The target is a carbonic anhydrase from Trichocomaceae.

Target sequence: MGQRLFSEYSVAPVPRNLIPSLDPSKPQVLWLGCCDSGYDETTTLDLFPDEMIVVRNIGNLALGTDLTWASAVQHAVDNLQVDHIIVCGHYGCGIIKTDPVVGIHFPWQKEVDSLLSTHQKELENLSVDDRNRYLVQVNVVKQMQLVRDLLEVIYPGEHRRIDIHGFLYDRVRDRADRILLNR

Starting minibinder: SFNFSLFFGGDDDDDDEKEQLFKATREVGKEIFKEFGLDPDDPNNQSLFRFLLMILYFILRELKNQ

Predicted structure:
């Protein structure tokens, strides 16, 4: 099952006009970022702050068992009728990394362990520095798929168009790239 | 935006397993609501039912991976 969650992907810069501003006071984007970022990567988009609903959690993990995230999804979809959901990871994440965590095994660590297991062969072929960057990327790809799964389970037969985007913020370059999935 | 097949219509082997998990999730959710005398088709219960489904999906996914 896990081997088929990921398509090949590429990474390209996020254009500032990817999502045009419509109404400065009306949300059109639900944003999921990492609480470990410590900076405001949402400025990647040329939108007013009130055009976005922003959630930050451990590792930008799109788990339905995260009640804050689950509440935000229903609110954004049903009440605000957003057209975009963004999962934004960040390089240098203290959560999504390859170093083992010793001691107490937190529930979010199972998601990281799953990523490591699924991508073991790809990680073995990368330098130490590249492994952490690769893991951040494939986490965003997986969380995009989990957002799709979440919407499908709670809105079966819904045909409303919601675009799901994956972003990768790079603090050193002070800009984000996006995931482009291959067919 | 780019095409991620975001409108719930893709075909492959993973879709069959996910569809089985979606169905199991909804069936378990309906059984839970039945035990408490709640109708999942009642509009007044829809938000609570969707909360339940979001939680159940990830729990059942975890249990299937055991």
């Amino acid at each position: 099952m896990g081997q088929r969650l990921f398509s090949e992907y590429s990474v390209a810069p996020v254009p500032r006009n990817l999502i045009p501003s419509l109404d400065p006071s009306k949300p059109q984007v639900l944003w999921l970022g990492c609480c470990d970022s410590g900076y405001d990567e949402t400025t990647t988009l040329d939108l007013f702050p009130d055009e976005m609903i922003v959630v930050r959690n451990i590792g930008n993990l799109a788990l339905g068992t995260d009640l804050t995230w689950a509440s935000a999804v229903q609110h954004a979809v049903d009440n605000l009728q957003v057209d975009h959901i963004i999962v934004c990871g960040h390089y240098g994440c203290g959560i999504i990394k390859t170093d083992p965590v010793v001691g107490i095994h937190f529930p979010w660590q199972k998601e990281v362990d799953s990523l490591l297991s699924t991508h073991q062969k790809e990680l073995e072929n990368l330098s130490v520095d590249d492994r952490n960057r690769y893991l951040v990327q494939v986490n965003v790809v997986k969380q995009m798929q989990l957002v799709r799964d979440l919407l499908e389970v709670i809105y079966p037969g819904e045909h409303r168009r919601i675009d799901i985007h994956g972003f990768l913020y790079d603090r050193v370059r002070d800009r984000a790239d996006r995931i482009l999935l291959n067919r | 935006s780019f095409n991620f097949s975001l409108f719930f219509g893709g075909d492959d082997d993973d879709d069959d397993e996910k569809e089985q998990l979606f169905k199991a999730t909804r069936e378990v959710g309906k059984e839970i609501f039945k035990e408490f005398g709640l109708d999942p088709d009642d509009p007044n219960n829809q938000s609570l039912f969707r909360f339940l489904l979001m939680i159940l999906y990830f729990i059942l996914r975890e249990l299937k991976n055991q």

Nothing here is measured: every structure and every effect on binding is a computed prediction.

## Design 1: Leu6Phe

Think of Leu6Phe as a neutral mutation for predicted binding. In the binder's first helix, Leu6 rests against target Ile164. The larger ring keeps that contact and also reaches Met144 and Leu181, but the extra hydrophobic packing brings no clear gain. The starting design remains the parent.

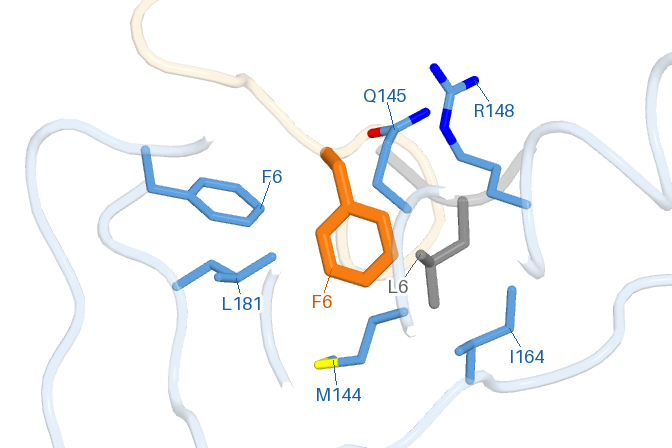
Leu6Phe near target Met144, Ile164 and Leu181, with the old binder laid onto the new pose; the old side chain is gray, the new one orange and the target's residues blue. Dashes in these pictures mark polar contacts in a single prediction; the text follows the consensus of the predictions, so the two can differ.

## Design 2: Ile55Met

The Ile55Met variant, set against the parent, is predicted to bind more strongly. Both side chains reach from the third helix to Thr65 in a target loop. The pose shifts, bringing binder Leu53 onto target Val153, while binder Phe8 loses target Arg148 and binder Lys18 moves away from that like charge. Flexible, unbranched methionine may let the helix settle better. This becomes the parent.

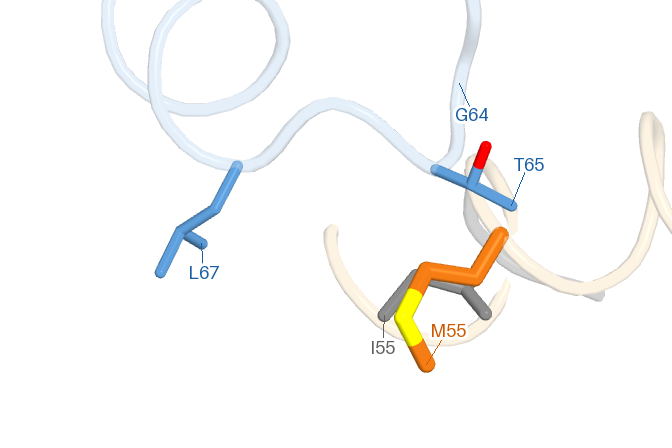
Ile55Met beside target Gly64, Thr65 and Leu67.

## Design 3: Thr25Leu

With Thr25Leu, the binder's modelled affinity falls. Thr25, in the second helix, only grazes target Val153, and leucine finds no lasting contact. Binder Tyr57 also loses Val153, although other contacts form elsewhere. The added bulk may disturb neighbouring side chains, and the mutation is dropped.

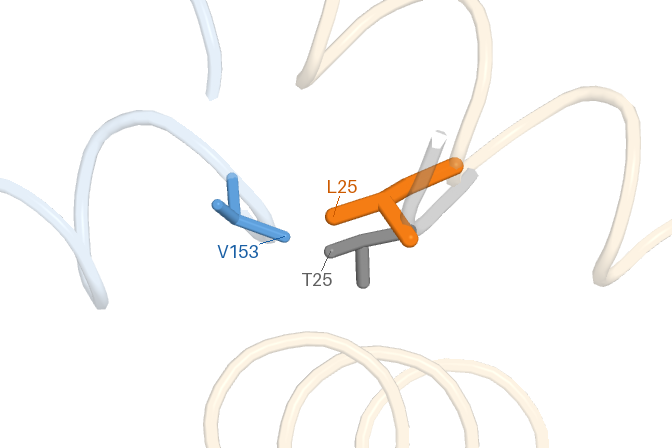
Thr25Leu near target Val153.

## Design 4: Lys18Met

Following Lys18Met, the complex shows essentially unchanged predicted binding. Lys18, in the second helix, forms a salt bridge with target Asp149. Uncharged methionine gives this up and lies against target Arg4 in a shifted pose. The bridge appears replaceable, and the parent stays.

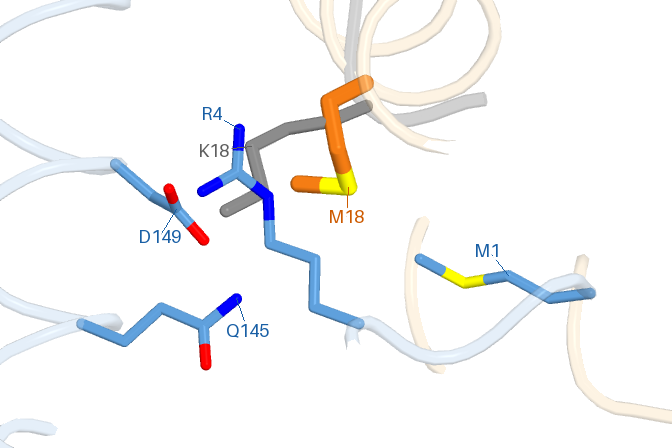
Lys18Met with target Met1, Arg4, Gln145 and Asp149.

## Design 5: Phe58Leu

The Phe58Leu substitution is about neutral for computed affinity. In the third helix, Phe58 touches target Leu63, Thr65 and Glu111. Leucine keeps Leu63 and Thr65 and trades Glu111 for Gly64 and Leu146 as the pose adjusts. An aromatic ring seems unnecessary here, but the parent is kept.

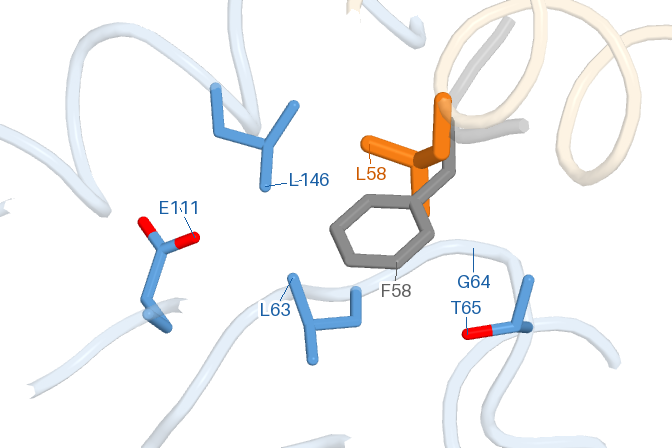
Phe58Leu among target Leu63, Gly64, Thr65, Glu111 and Leu146.

## Design 6: Tyr57Lys

If Tyr57Lys is made, binding is likely to be far poorer. Tyr57, in the third helix, hydrogen-bonds to target Asp149 and packs against Asp149, Leu150 and Val153. Lysine could in principle pair with the aspartate, yet the variant has no reliable docked structure. A charged, flexible chain probably cannot replace the ring's broad cover of this target helix. Tyr57 stays.

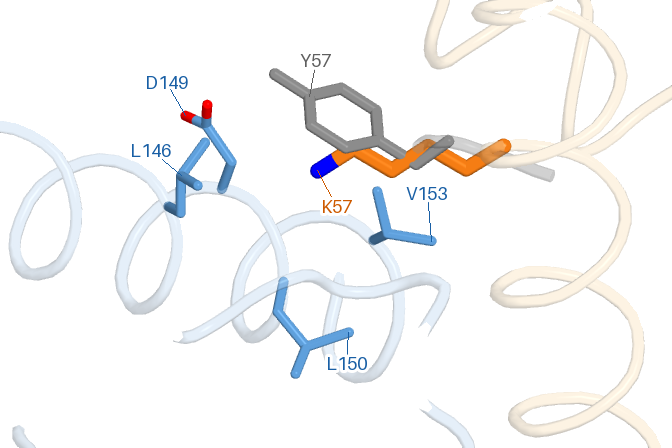
Tyr57Lys with target Leu146, Asp149, Leu150 and Val153.

## Design 7: Lys18Tyr+Phe51Leu

Think of Lys18Tyr+Phe51Leu as leaving predicted binding about where it was. Tyr18 still touches target Asp149, without the salt bridge. In the third helix, Leu51 keeps target Leu67 and Ala70 but loses the phenylalanine's reach to Ser71 and Gln74. The pose moves, and the binder's N-terminus picks up target Leu151, Tyr155 and Glu158. Gains and losses may cancel, and neither mutation is adopted.

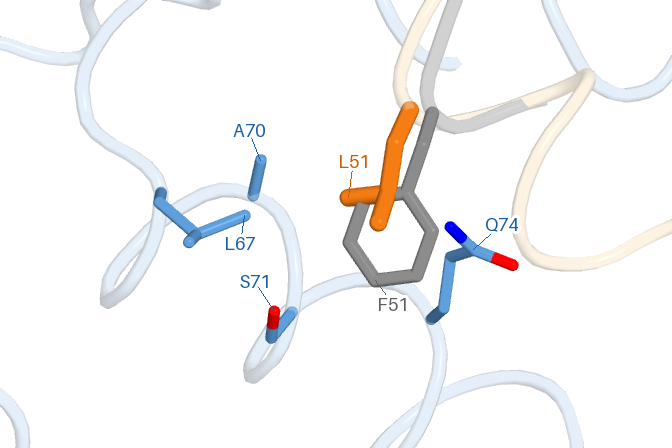
Phe51Leu with target Leu67, Ala70, Ser71 and Gln74.

## Design 8: Phe58Val

Compared with the parent, the Phe58Val variant is a stronger binder in the model. Valine retains target Leu63 and Thr65, lets go of Glu111 and adds no new partner. Since leucine also leaves Glu111 and is neutral, the contacts alone do not explain the gain. The still smaller valine may seat the helix better against the loop, consistent with a shift in pose. This is the new parent.

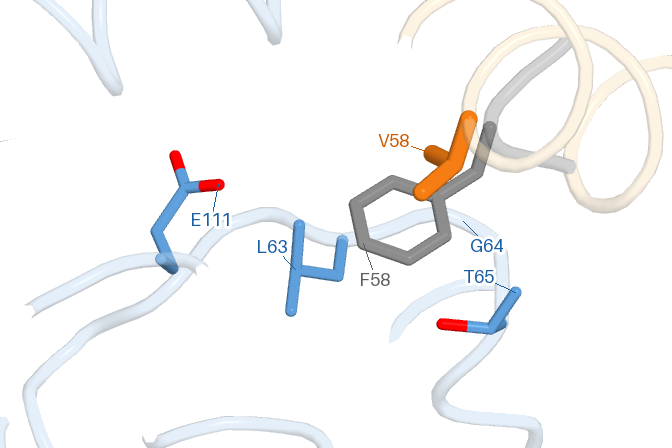
Phe58Val beside target Leu63, Gly64, Thr65 and Glu111.

## Design 9: Phe22Ile+Leu53Ala

When the binder carries Phe22Ile+Leu53Ala, its predicted affinity falls steeply. Phe22, in the second helix, lies across target Asp149, Glu152 and Val153, and isoleucine no longer reaches Asp149. Leu53, in the third helix, packs against target Val153 and Ile154, which alanine scarcely reaches. Both mutations thin the packing on the same target helix, so this design cannot apportion the loss. The pair is discarded.

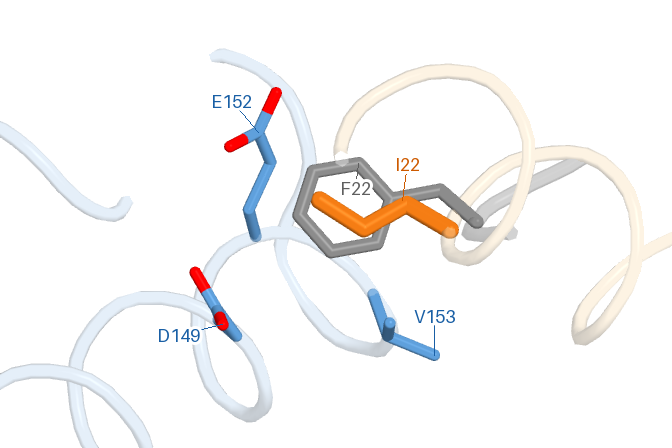
Phe22Ile against target Asp149, Glu152 and Val153.

## Design 10: Phe22Arg+Arg61Glu

Following Phe22Arg+Arg61Glu, the complex shows impaired predicted binding. Arg22 forms salt bridges with target Asp149 and Glu152 and still touches Val153. Late in the third helix, Glu61 loses the arginine's bridge to target Glu111 and finds no stable partner, even with target Lys142 nearby. The lost ring, the reversed charge or both could be responsible. The parent stands.

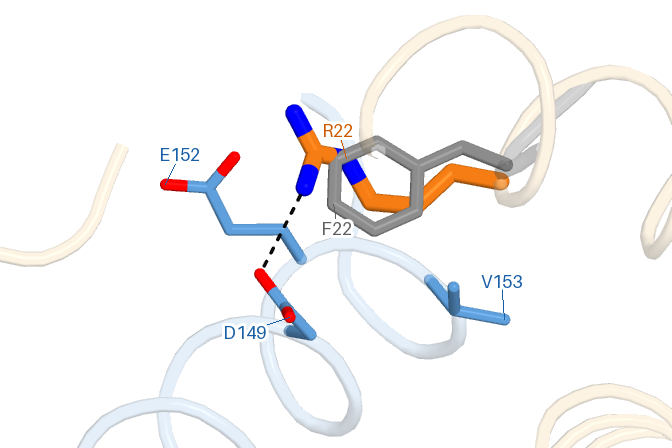
Phe22Arg with target Asp149, Glu152 and Val153.

## Design 11: Leu53Ala

The Leu53Ala substitution sharply reduces computed affinity. With only a methyl group in place of the leucine that covers target Val153 and Ile154, the binder has no dependable pose. This hydrophobic contact looks central, and its removal could be enough to account for the loss in design 9. Leu53 is retained.

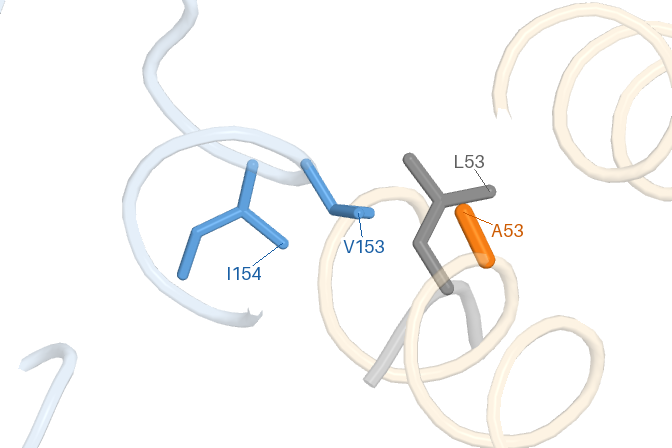
Leu53Ala, laid onto the parent's pose, beside target Val153 and Ile154.

## Design 12: Arg50Ile+Phe51Leu

With Arg50Ile+Phe51Leu, binding is expected to be much poorer. Arg50, in the third helix, packs against target Gln74, Ile154 and Tyr155, forms a salt bridge with Asp78 and hydrogen-bonds to the Ile154 backbone. Isoleucine keeps only the packing on Gln74 and Ile154. Leu51 again gives up target Ser71 and Gln74, and binder Ser47 loses its backbone hydrogen bond to Gln74. Because Phe51Leu was tolerated in design 7, suspicion falls on position 50. Neither mutation is kept.

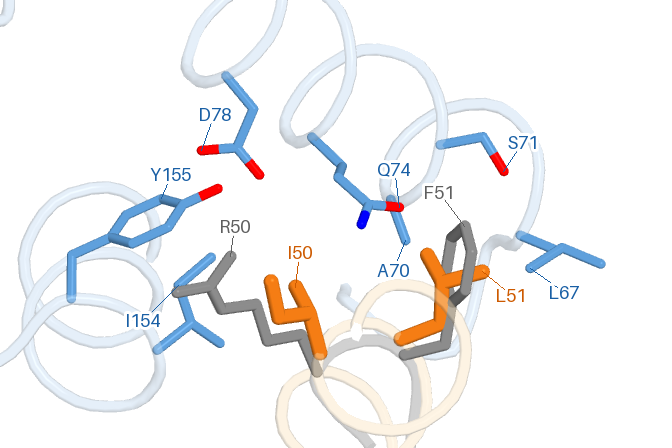
Arg50Ile+Phe51Leu with target Leu67, Ala70, Gln74, Asp78, Ile154 and Tyr155.

## Design 13: Phe22Tyr

Think of Phe22Tyr as an even trade for modelled binding. The ring still spans target Asp149, Glu152 and Val153, and the new hydroxyl allows a hydrogen bond to Asp149. That bond may do little more than replace bonds to water. The parent keeps Phe22.

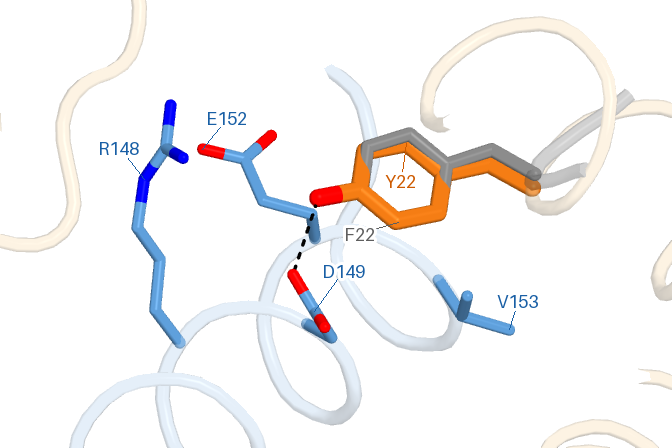
Phe22Tyr with target Arg148, Asp149, Glu152 and Val153.

## Design 14: Arg50Ala

Next to the parent, the Arg50Ala variant is predicted to be a far weaker binder. Like isoleucine, alanine touches target Gln74 and Ile154 but loses Tyr155, the Asp78 salt bridge and the backbone hydrogen bond. With position 51 unchanged, the loss traces to position 50, which appears to need length, positive charge or both. The mutation is dropped.

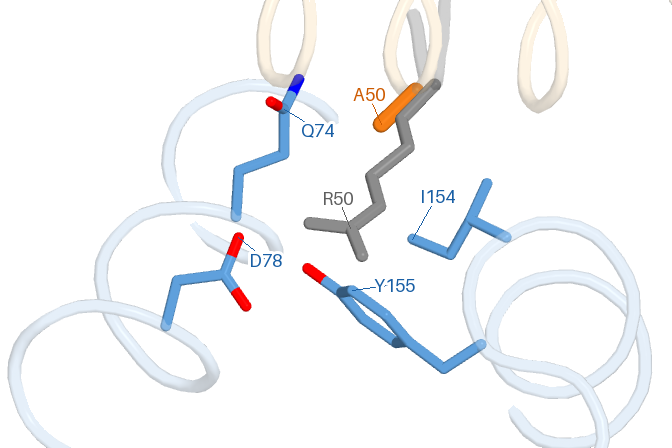
Arg50Ala with target Gln74, Asp78, Ile154 and Tyr155.

## Design 15: Leu53Met

Under Leu53Met, the binder's computed affinity falls, though less than with alanine. Methionine holds on to target Ile154 but loses Val153 as the pose shifts. Hydrophobicity alone seems insufficient, and leucine's branched shape probably fits this patch better. The parent stays.

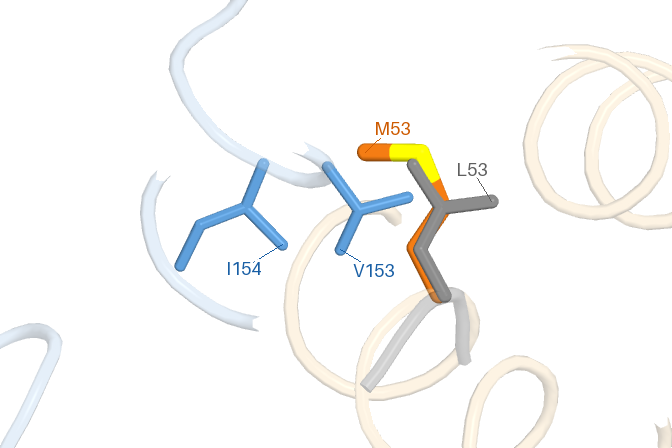
Leu53Met beside target Val153 and Ile154.

## Design 16: Leu53Asp+Met54Lys

Following Leu53Asp+Met54Lys, predicted binding is severely impaired. In the parent, Leu53 covers target Val153 and Ile154, while Met54 nestles among Gly64, Ala70, Gln74, Leu150 and Ile154. The variant yields no trustworthy pose. Burying charges on this largely nonpolar surface is probably costly, though the two mutations' shares are unknown. Both are discarded.

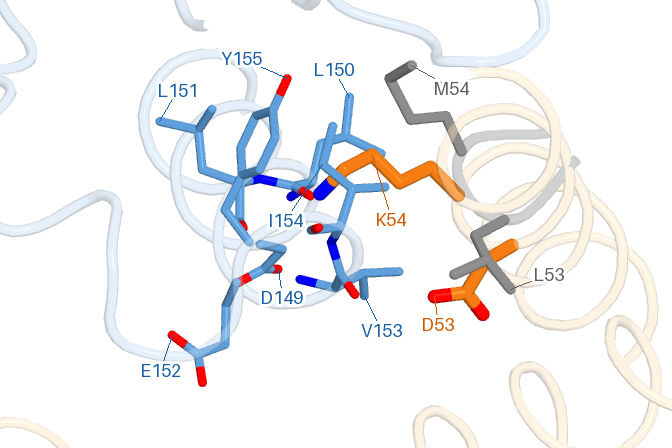
Leu53Asp+Met54Lys, laid onto the parent's pose, along target Asp149 to Tyr155.

## Design 17: Arg50Lys+Phe51Leu

The Arg50Lys+Phe51Leu pair enhances predicted affinity. Lysine loses the hydrogen bond to the target Ile154 backbone but keeps the Asp78 salt bridge and the packing on Gln74, Ile154 and Tyr155. Leu51 rests on target Leu67 and Ala70, and the shifted pose moves binder Met54 from target Gly64 to Val73. Neither mutation is tested alone, so the gain belongs to the pair. The contrast with design 12 does suggest that a long, positive side chain matters at position 50. Both mutations are carried forward.

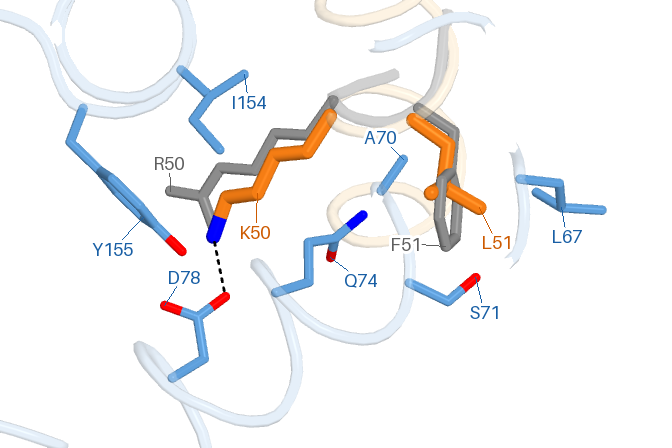
Arg50Lys+Phe51Leu with target Leu67, Ala70, Gln74, Asp78, Ile154 and Tyr155.

## What this target wants

The best design overall is design 17, carrying Arg50Lys+Phe51Leu+Ile55Met+Phe58Val. It is predicted to bind far better than the starting design, with a confidently modelled interface.

Final sequence: SFNFSLFFGGDDDDDDEKEQLFKATREVGKEIFKEFGLDPDDPNNQSLFKLLLMMLYVILRELKNQ

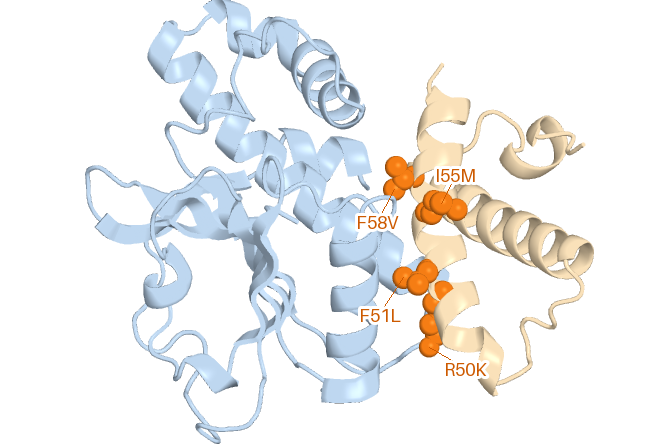
The final complex, with the target pale blue, the binder pale orange and the side chains that differ from the start as orange spheres.

The predictions favor an interface carried by the binder's third helix. Position 50 needs a long, positive side chain that reaches target Asp78. Leu53 and Met54 supply nonpolar packing around target Ile154, and Tyr57 combines packing on target Leu150 with a hydrogen bond to Asp149. Beside target Thr65, the models prefer flexible methionine at position 55 and compact valine at 58. Leucine suits position 51 when paired with Lys50.

In the second helix, either phenylalanine or tyrosine serves at position 22, over target Asp149, Glu152 and Val153. Binder positions 6 and 18 appear tolerant, and extra contacts there or at 22 bring no predicted gain.

The predictions argue against short nonpolar side chains at binder position 50, replacing Leu53, putting charges into the core at 53, 54 and 57, and enlarging Thr25 to leucine. Arg61, which pairs with target Glu111, is also prudent to keep, though its reversal is tested only alongside another mutation.